Refining an antibody Fv against a Bacteroidales protein

Our target is a carboxypeptidase-like regulatory domain-containing protein from Bacteroidales.

Target sequence, whose residues carry no prefix: MKKCLLLLGAVIFLLSGCGTYNYDIFASVSGVITDAADGTPLENVSVTIIPGANSILTGADGKFNFSDLEEGQYTVSVQKSGYQSNRKTITAVSGETVNADITMAIIPTN

Starting Fv, numbered sequentially along its heavy (H:) and light (L:) chains: VH: QVQLVESGGGSVQPGRSLRLSCEASGFTFSSSTMHWVRQPPGKGLEWVSSIREGGGIAAYADSVKGRFTISRDNARNSLYLQMNSLRLEDTAFYYCAKEPDYTGRYPPKKAYWGQGTLVTVSS VL: QSVLTQPPSASGTPGQRVTISCSGSSSDIDDSPVYWYQQLPGTAPKLLIYRNSKRPSGVPDRFSGSRSGTSASLAISGLRSEDEADYYCAAYDLSGVIRLVFGTGTKVTVL

Structure prediction before any mutation:
Amino acid sequence: MKKCLLLLGAVIFLLSGCGTYNYDIFASVSGVITDAADGTPLENVSVTIIPGANSILTGADGKFNFSDLEEGQYTVSVQKSGYQSNRKTITAVSGETVNADITMAIIPTN
Amino acid sequence: QVQLVESGGGSVQPGRSLRLSCEASGFTFSSSTMHWVRQPPGKGLEWVSSIREGGGIAAYADSVKGRFTISRDNARNSLYLQMNSLRLEDTAFYYCAKEPDYTGRYPPKKAYWGQGTLVTVSS
Amino acid sequence: QSVLTQPPSASGTPGQRVTISCSGSSSDIDDSPVYWYQQLPGTAPKLLIYRNSKRPSGVPDRFSGSRSGTSASLAISGLRSEDEADYYCAAYDLSGVIRLVFGTGTKVTVL
């Protein structure tokens, strides 16, 4: 019962196999990376979404966004020098933005 | 058409060096994570190395760390593997592979792999 | 270091169902989605299944992937002679610097 393609607002008609392809409304994953101790946003965090997406670096606001995703399971992995790595597994939902806020703890000193 | 073409393979003695190249076309190379994967003849696939789009983040299998260096030239759409201090166990087909790009807007692309280049290390 | 373990071989006659397991060695790899690759003799691998269970365009629905806990499985129903190939699962090791891991591989023979 899937129809021929739908386009996001600014994107022109997709050429696809009508009636034989499943085109869904896209999903997004977004969030803020914060320090676990004080809740402040973390800059220069390498944020990687698995599968498919390349890494991005957070700015001063600690925010990230991955758009144009097929719905399903993803893992968001975060890395920053001096911090323990972290990750969060989420399920992206078509037509929605799923939150993947992640906290990072400073690597303990002796 | 998306293509990945490996070159630079050949036969060398242990301890020597080779540099593999992979020429990419038909996609935005500069925004793609790239991999080297090897396969000894008659054996399974073994990941060798990866490099992210900016070139500043690379990862290596333990078996090659310190001997192999992955690099990319985004202006030339080229991926490289510098292989130093080659050993007998490095004998394999070496594949260049692109991390699959896909979005829910378009059908998933097949994983793009080259046809491979043979490296033989023998005395 | 993480490994993905597969049986070394599997076989069936035409029309049968063959399943291939893929087991991870740690949570760092078990948290990754699983991919499956088909490698026909003398060719480069091709993506068969992504994100545990999804098929790229052009892959017939007799190929199905599934995931239960730490184990992934590829099923081939209605086995055909052209399915004789090597099959590899793959996943990311999510510890530290993210690394790609291939399974040990399964040779499928059609009898």
């Amino acid at each position: 019962m899937k129809k021929c393609l739908l386009l996001l607002g600014a994107v022109i008609f997709l050429l696809s196999g009508c009636g034989t392809y499943n085109y869904d409304i896209f999903a997004s994953v977004s969030g803020v990376i914060t320090d676990a101790a004080d809740g402040t946003p973390l800059e220069n965090v390498s944020v990687t979404i698995i599968p498919g997406a390349n890494s991005i670096l957070t700015g001063a606001d600690g925010k990230f966004n991955f758009s144009d995703l097929e719905e399903g399971q993803y893992t968001v992995s975060v890395q920053k020098s001096g911090y323990q790595s972290n990750r969060k597994t989420i399920t992206a939902v078509s037509g929605e933005t799923v939150n993947a806020d992640i906290t990072m703890a400073i690597i303990p000193t002796n | 058409q998306v293509q990945l073409v490996e070159s630079g393979g050949g036969s060398v003695q242990p301890g020597r060096s080779l540099r593999l190249s992979c020429e990419a076309s038909g996609f935005t190379f500069s925004s793609s994570t790239m991999h080297w994967v090897r396969q000894p003849p008659g054996k399974g696939l073994e990941w060798v190395s990866s490099i992210r789009e900016g070139g500043g983040i690379a990862a290596y299998a333990d078996s090659v760390k310190g001997r192999f260096t992955i690099s990319r030239d985004n202006a030339r759409n080229s991926l490289y593997l510098q292989m130093n201090s080659l050993r007998l166990e490095d004998t394999a087909f070496y594949y260049c592979a692109k991390e699959p790009d896909y979005t829910g807007r378009y059908p998933p692309k097949k994983a793009y792999w080259g046809q491979g280049t043979l490296v033989t290390v023998s005395s | 270091q993480s490994v993905l373990t597969q049986p070394p071989s599997a076989s069936g006659t035409p029309g049968q169902r063959v399943t291939i397991s893929c087991s991870g060695s740690s949570s760092d790899i078990d948290d990754s989605p699983v991919y499956w690759y088909q490698q026909l003799p003398g060719t480069a691998p091709k993506l068969l299944i992504y994100r545990n269970s999804k098929r790229p365009s052009g892959v017939p629905d007799r190929f199905s992937g599934s995931r239960s806990g730490t184990s992934a499985s590829l099923a081939i129903s209605g086995l055909r002679s052209e399915d004789e190939a090597d099959y590899y699962c793959a996943a990311y090791d999510l510890s530290g610097v993210i690394r790609l891991v291939f399974g040990t591989g399964t040779k499928v023979t059609v009898l």

Every structure and binding change here is a computed prediction, not a laboratory measurement.

We begin with H:R52→Y + L:Y50→D + L:R51→F, and predicted binding is about the same. In CDR-H2, the tyrosine trades a hydrogen bond to T48 for packing on A53. The light-chain replacements, in and beside CDR-L2, give up their hold on E70, but H:K109 forms a salt bridge to it, which may compensate. The starting design remains the running best.

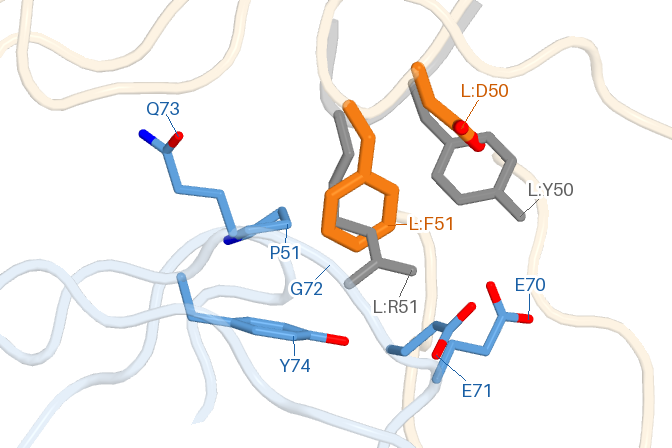
L:R51→F + L:Y50→D near P51, E70 and Y74, with old side chains gray, new ones orange and target residues blue. Here and below, any dashes link polar atoms that lie close in one sampled model; a bond that most other predictions lack is treated as absent in the text.

Next, in CDR-H3, H:G104→P + H:R105→T leaves predicted affinity essentially unchanged. Proline has no amide hydrogen to donate, and the backbone hydrogen bond with D68 gives way to packing against F26, L69 and E70. Threonine loses the arginine's contact with F26 and its salt bridge to D68. Gain and loss may cancel, and neither replacement is kept.

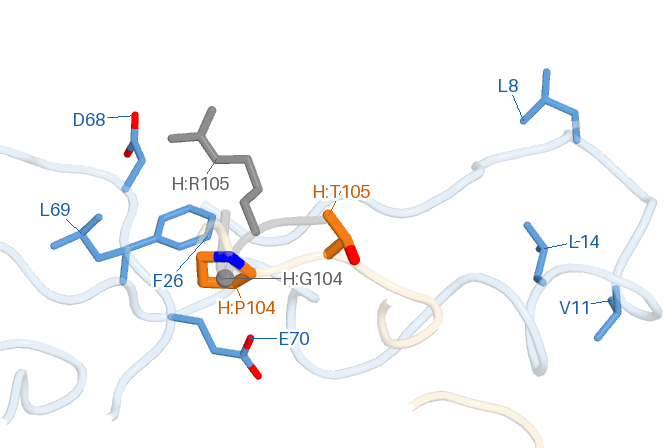
H:G104→P + H:R105→T beside target F26, D68, L69 and E70.

The candidate H:T103→S + L:S27→G + L:D31→G is predicted to bind better. In CDR-H3, serine hydrogen-bonds to the backbone of D68, where threonine only packed. CDR-L1 loses a hydrogen bond and its salt bridges to R87, but the backbone of L:G31 now bonds to T75, and that of L:L94 to R87. Perhaps these backbone bonds outweigh the lost charge pairs. All three replacements carry forward.

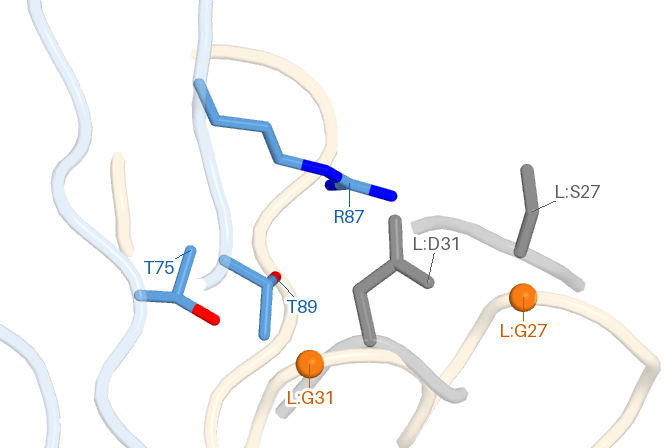
L:D31→G + L:S27→G with target T75, R87 and T89.

With H:E53→Q + L:L94→V, predicted affinity decreases. The CDR-H2 glutamate touched N54 and bonded to the backbone of S55, while the CDR-L3 leucine lay against T75 and R87. Valine may be too short to do the same, but the candidate has no reliable placement to confirm it. We keep neither.

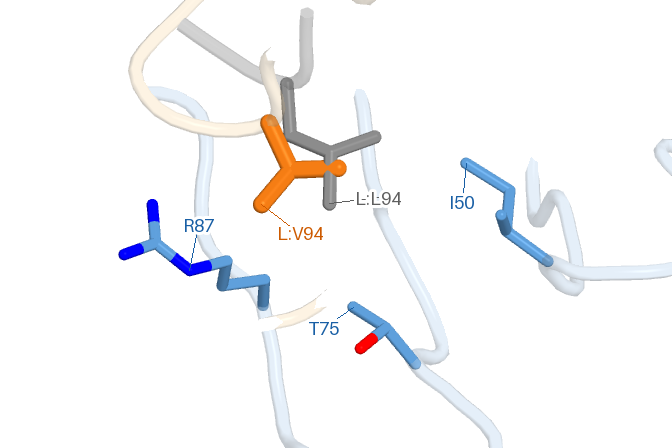
L:L94→V with target I50, T75 and R87.

Now take H:G104→H + L:S32→P + L:I98→L, for which predicted binding is far weaker. Previously, the glycine bonded to the D68 backbone, the CDR-L1 serine grazed I50, and the CDR-L3 isoleucine rested on T48. Histidine adds bulk and proline restricts the backbone, so either might distort its loop, although the new arrangement is too uncertain to read. The running best stands.

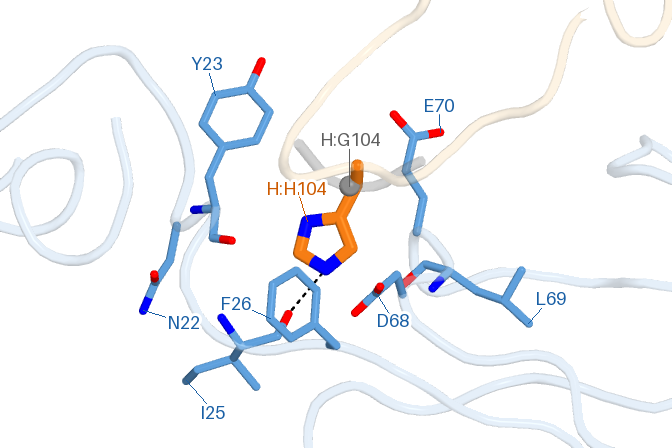
H:G104→H among target I25, F26, D68, L69 and E70.

The pair H:E53→Q + H:G104→P is predicted to stabilize the complex greatly. Glutamine keeps the glutamate's contacts and adds packing on S55. Proline exchanges the D68 backbone bond for I25, F26, L69 and E70, a largely hydrophobic patch that suits its ring. Both replacements appeared earlier without benefit, so their companions then may have masked a gain, or the two may need each other. They enter the running best together.

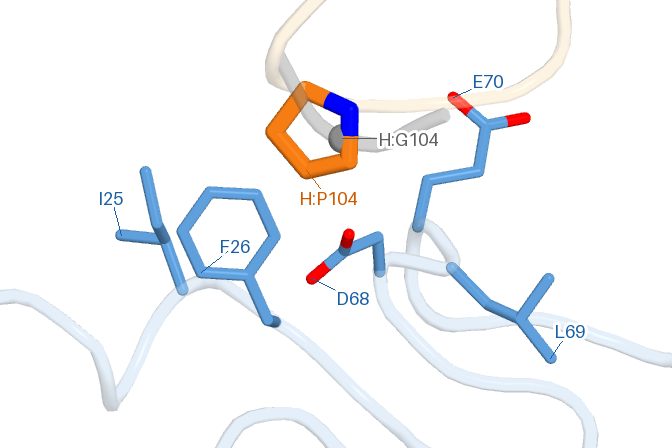
H:G104→P with target I25, F26, D68, L69 and E70.

On the light chain, L:D30→L + L:G96→T makes predicted affinity decrease sharply. The CDR-L1 aspartate only brushed R87, while the CDR-L3 glycine bonded to Q79 through its backbone. A branched threonine might disfavor that backbone shape, though we have no dependable structure to check. Both are dropped.

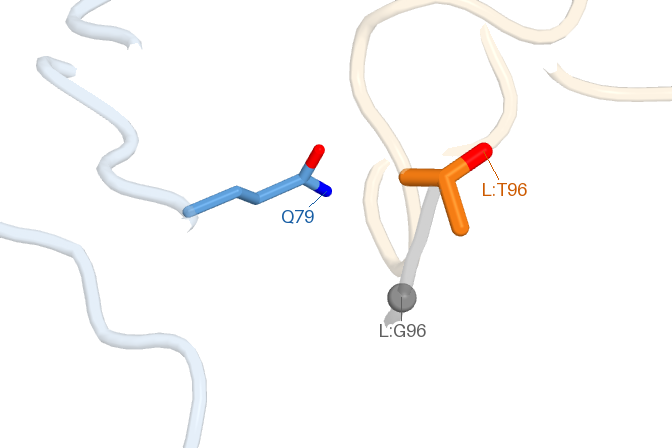
L:G96→T beside target Q79.

L:S32→D + L:L94→R is predicted to bind much worse. One charge replaces the serine bordering hydrophobic I50, and another replaces the leucine on T75 and positively charged R87. Burying an acid or bringing two arginines together could be costly, but the new contacts cannot be established. We set this candidate aside.

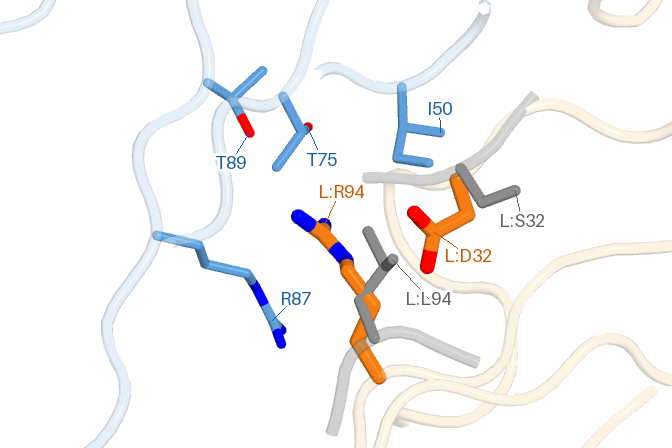
L:L94→R + L:S32→D laid onto the earlier design's pose, with target I50, T75, R87 and T89.

What about L:S32→K + L:Y92→V? Predicted binding is much weaker. Both original residues face I50, the serine lightly and the CDR-L3 tyrosine through real packing. Shrinking the ring to valine and adding a charge nearby may spoil that hydrophobic contact. The Fv finds no convincing position, and the running best is unchanged.

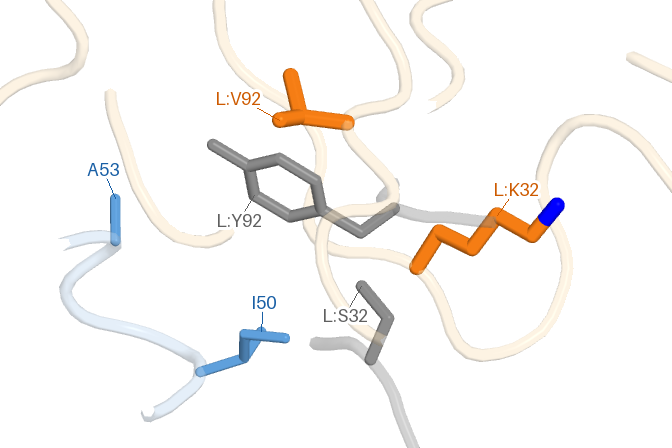
L:Y92→V + L:S32→K near target I50 and A53.

H:S103→N + L:Y92→L is predicted to destabilize the complex substantially. Asparagine loses the serine's bond to the D68 backbone. Leucine still packs against I50, but the Fv shifts, and H:T33 and H:R52 lose their hydrogen bonds to A53. Touching I50 is apparently not enough to preserve the fit, and we retain neither replacement.

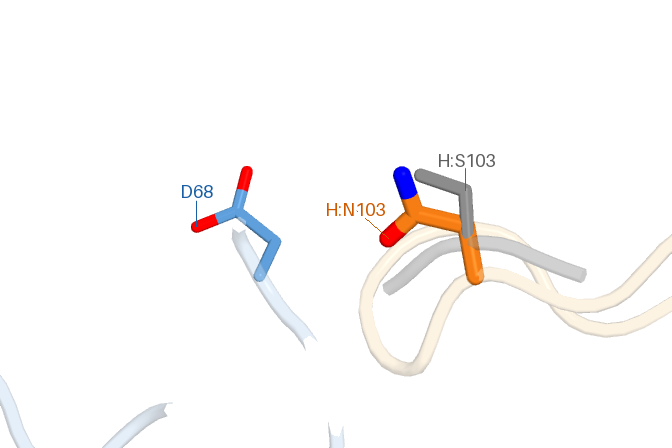
H:S103→N beside target D68, with the old binder laid onto the new pose.

For H:R52→V + H:P104→L + L:I98→N, predicted affinity decreases steeply. Valine still touches S55 but loses the arginine's hydrogen bonds to it and A53. Leucine recovers the D68 backbone bond while abandoning I25, F26 and L69, and polar asparagine only skims T48. Any of these losses could matter, and the candidate is discarded.

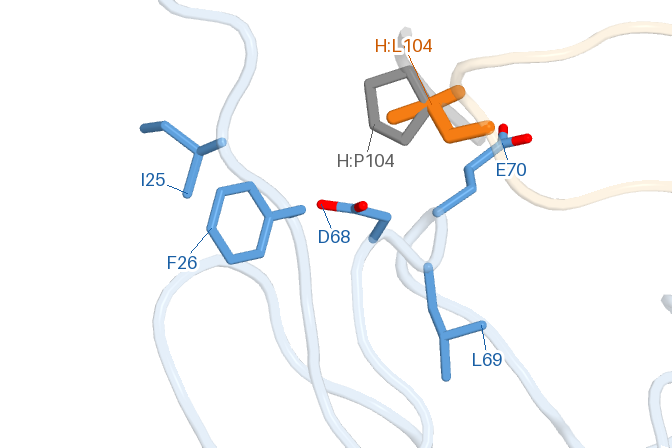
H:P104→L with target I25, F26, D68, L69 and E70.

We turn to H:T33→M + H:Y102→R + L:I98→K, which is predicted to bind far worse. The CDR-H1 threonine bonded to the A53 backbone, the CDR-H3 tyrosine covered P51 and G52, and the isoleucine met T48. Methionine lacks the hydroxyl, and flexible cations may be poor substitutes at the packing sites. With no trustworthy pose, that remains an inference. Nothing carries forward.

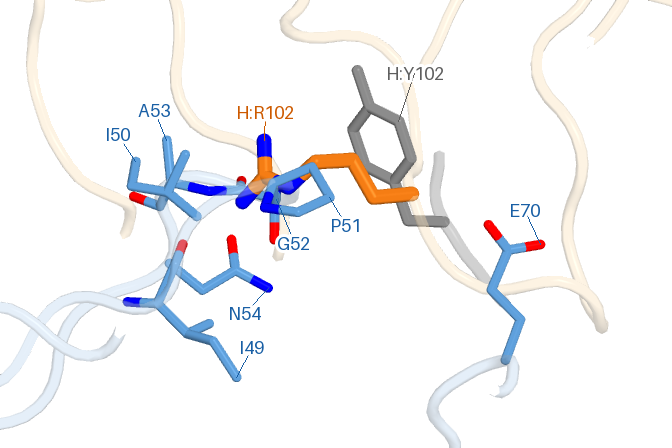
H:Y102→R laid onto the earlier design's pose, near target P51, G52, A53 and E70.

With H:Y106→G + L:S95→A, predicted binding is stronger. The CDR-H3 tyrosine had no persistent target contact, the CDR-L3 serine hardly reached R87, and neither new residue engages the target steadily, so their own contacts do not explain it. Elsewhere, H:Y102 and H:K109 gain contacts with E70 and L:P33 with I50, while L:R51 loses some packing and L:L94 its bond to R87. The loops may be settling differently. This becomes the running best.

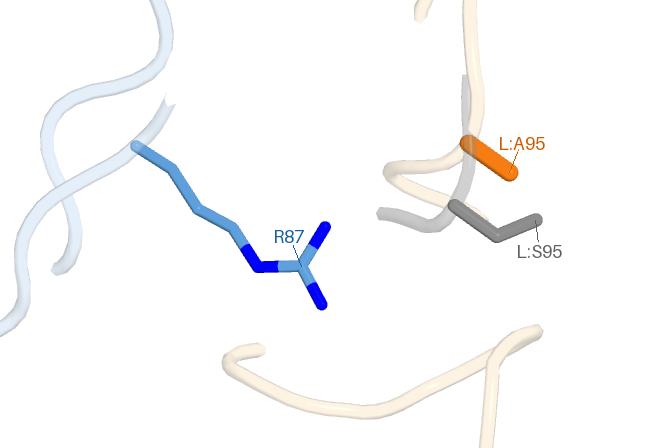
L:S95→A near target R87.

H:R52→N + H:P104→A makes little difference to predicted affinity. Asparagine loses the A53 bond but packs on S55 and bonds to its backbone. Alanine keeps F26 and regains the D68 backbone bond, giving up L69 and E70. Nearby, H:I57 gains packing while H:Q53 and H:S103 lose hydrogen bonds. The exchanges seem to balance, and the running best stays.

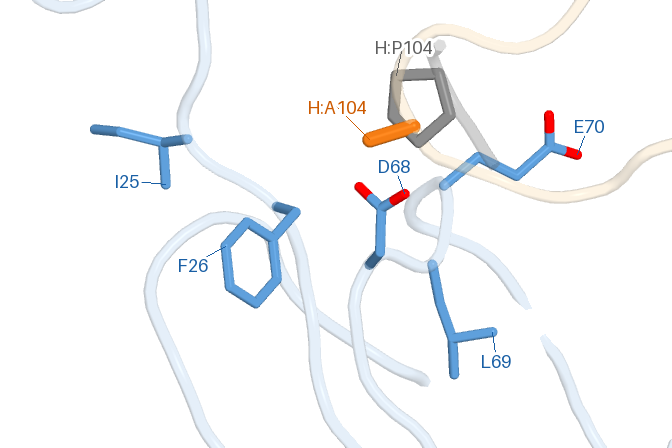
H:P104→A with target I25, F26, D68, L69 and E70.

The combination H:Y102→M + L:S32→Q + L:P33→D is predicted to destabilize the complex severely. Methionine keeps P51 and the backbone bond with E70, but trades packing on G52 and E70 for Y74. In CDR-L1, glutamine makes only glancing contacts, aspartate loses the proline's packing on I50 and P51, and L:G31 lets go of T75. An acid probably suits that nonpolar surface poorly, though its effect is not isolated. None is kept.

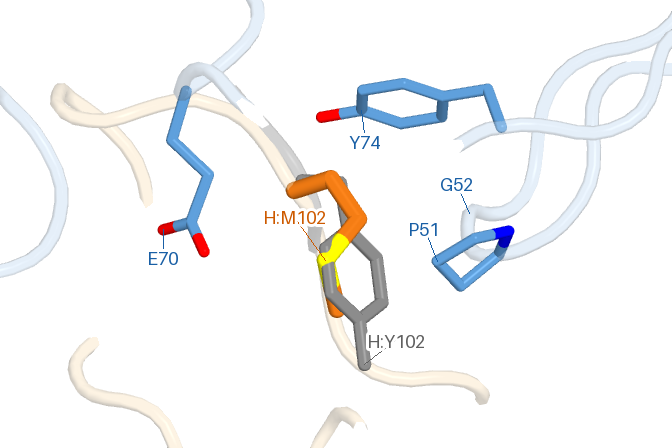
H:Y102→M near target P51, G52, E70 and Y74, with the old binder laid onto the new pose.

The best design overall therefore carries H:E53→Q + H:T103→S + H:G104→P + H:Y106→G + L:S27→G + L:D31→G + L:S95→A. It is predicted to bind far better than the start, with a confidently modelled interface.

Its sequence is: VH: QVQLVESGGGSVQPGRSLRLSCEASGFTFSSSTMHWVRQPPGKGLEWVSSIRQGGGIAAYADSVKGRFTISRDNARNSLYLQMNSLRLEDTAFYYCAKEPDYSPRGPPKKAYWGQGTLVTVSS VL: QSVLTQPPSASGTPGQRVTISCSGSSGDIDGSPVYWYQQLPGTAPKLLIYRNSKRPSGVPDRFSGSRSGTSASLAISGLRSEDEADYYCAAYDLAGVIRLVFGTGTKVTVL

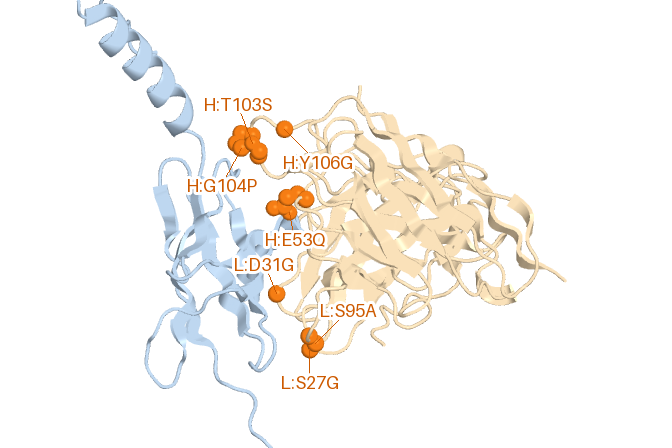
The final complex, with the target pale blue, the binder pale orange and side chains that differ from the start as orange spheres.

So what does this target want? The predictions favor nonpolar and aromatic cover from T48 to A53, supplied by L:I98, L:Y92, L:P33 and H:Y102, with L:L94 against T75 and R87. They favor a compact residue beside F26, either H:P104 or, in one combination, alanine. Around that packing, they favor hydrogen-bonding side chains, with H:T33, H:R52 and H:Q53 along A53 to S55 and H:S103 at D68. Positive charges on H:R105, H:K109 and L:R51 meet acidic D68 and E70, while L:G31 and L:G96 offer their backbones to T75 and Q79.

The predictions argue against putting charge around I50, shrinking L:Y92, or replacing H:Y102, L:S32, L:L94 or L:I98. Because the replacements always came in groups, these are patterns across candidates, and no single residue's contribution is established.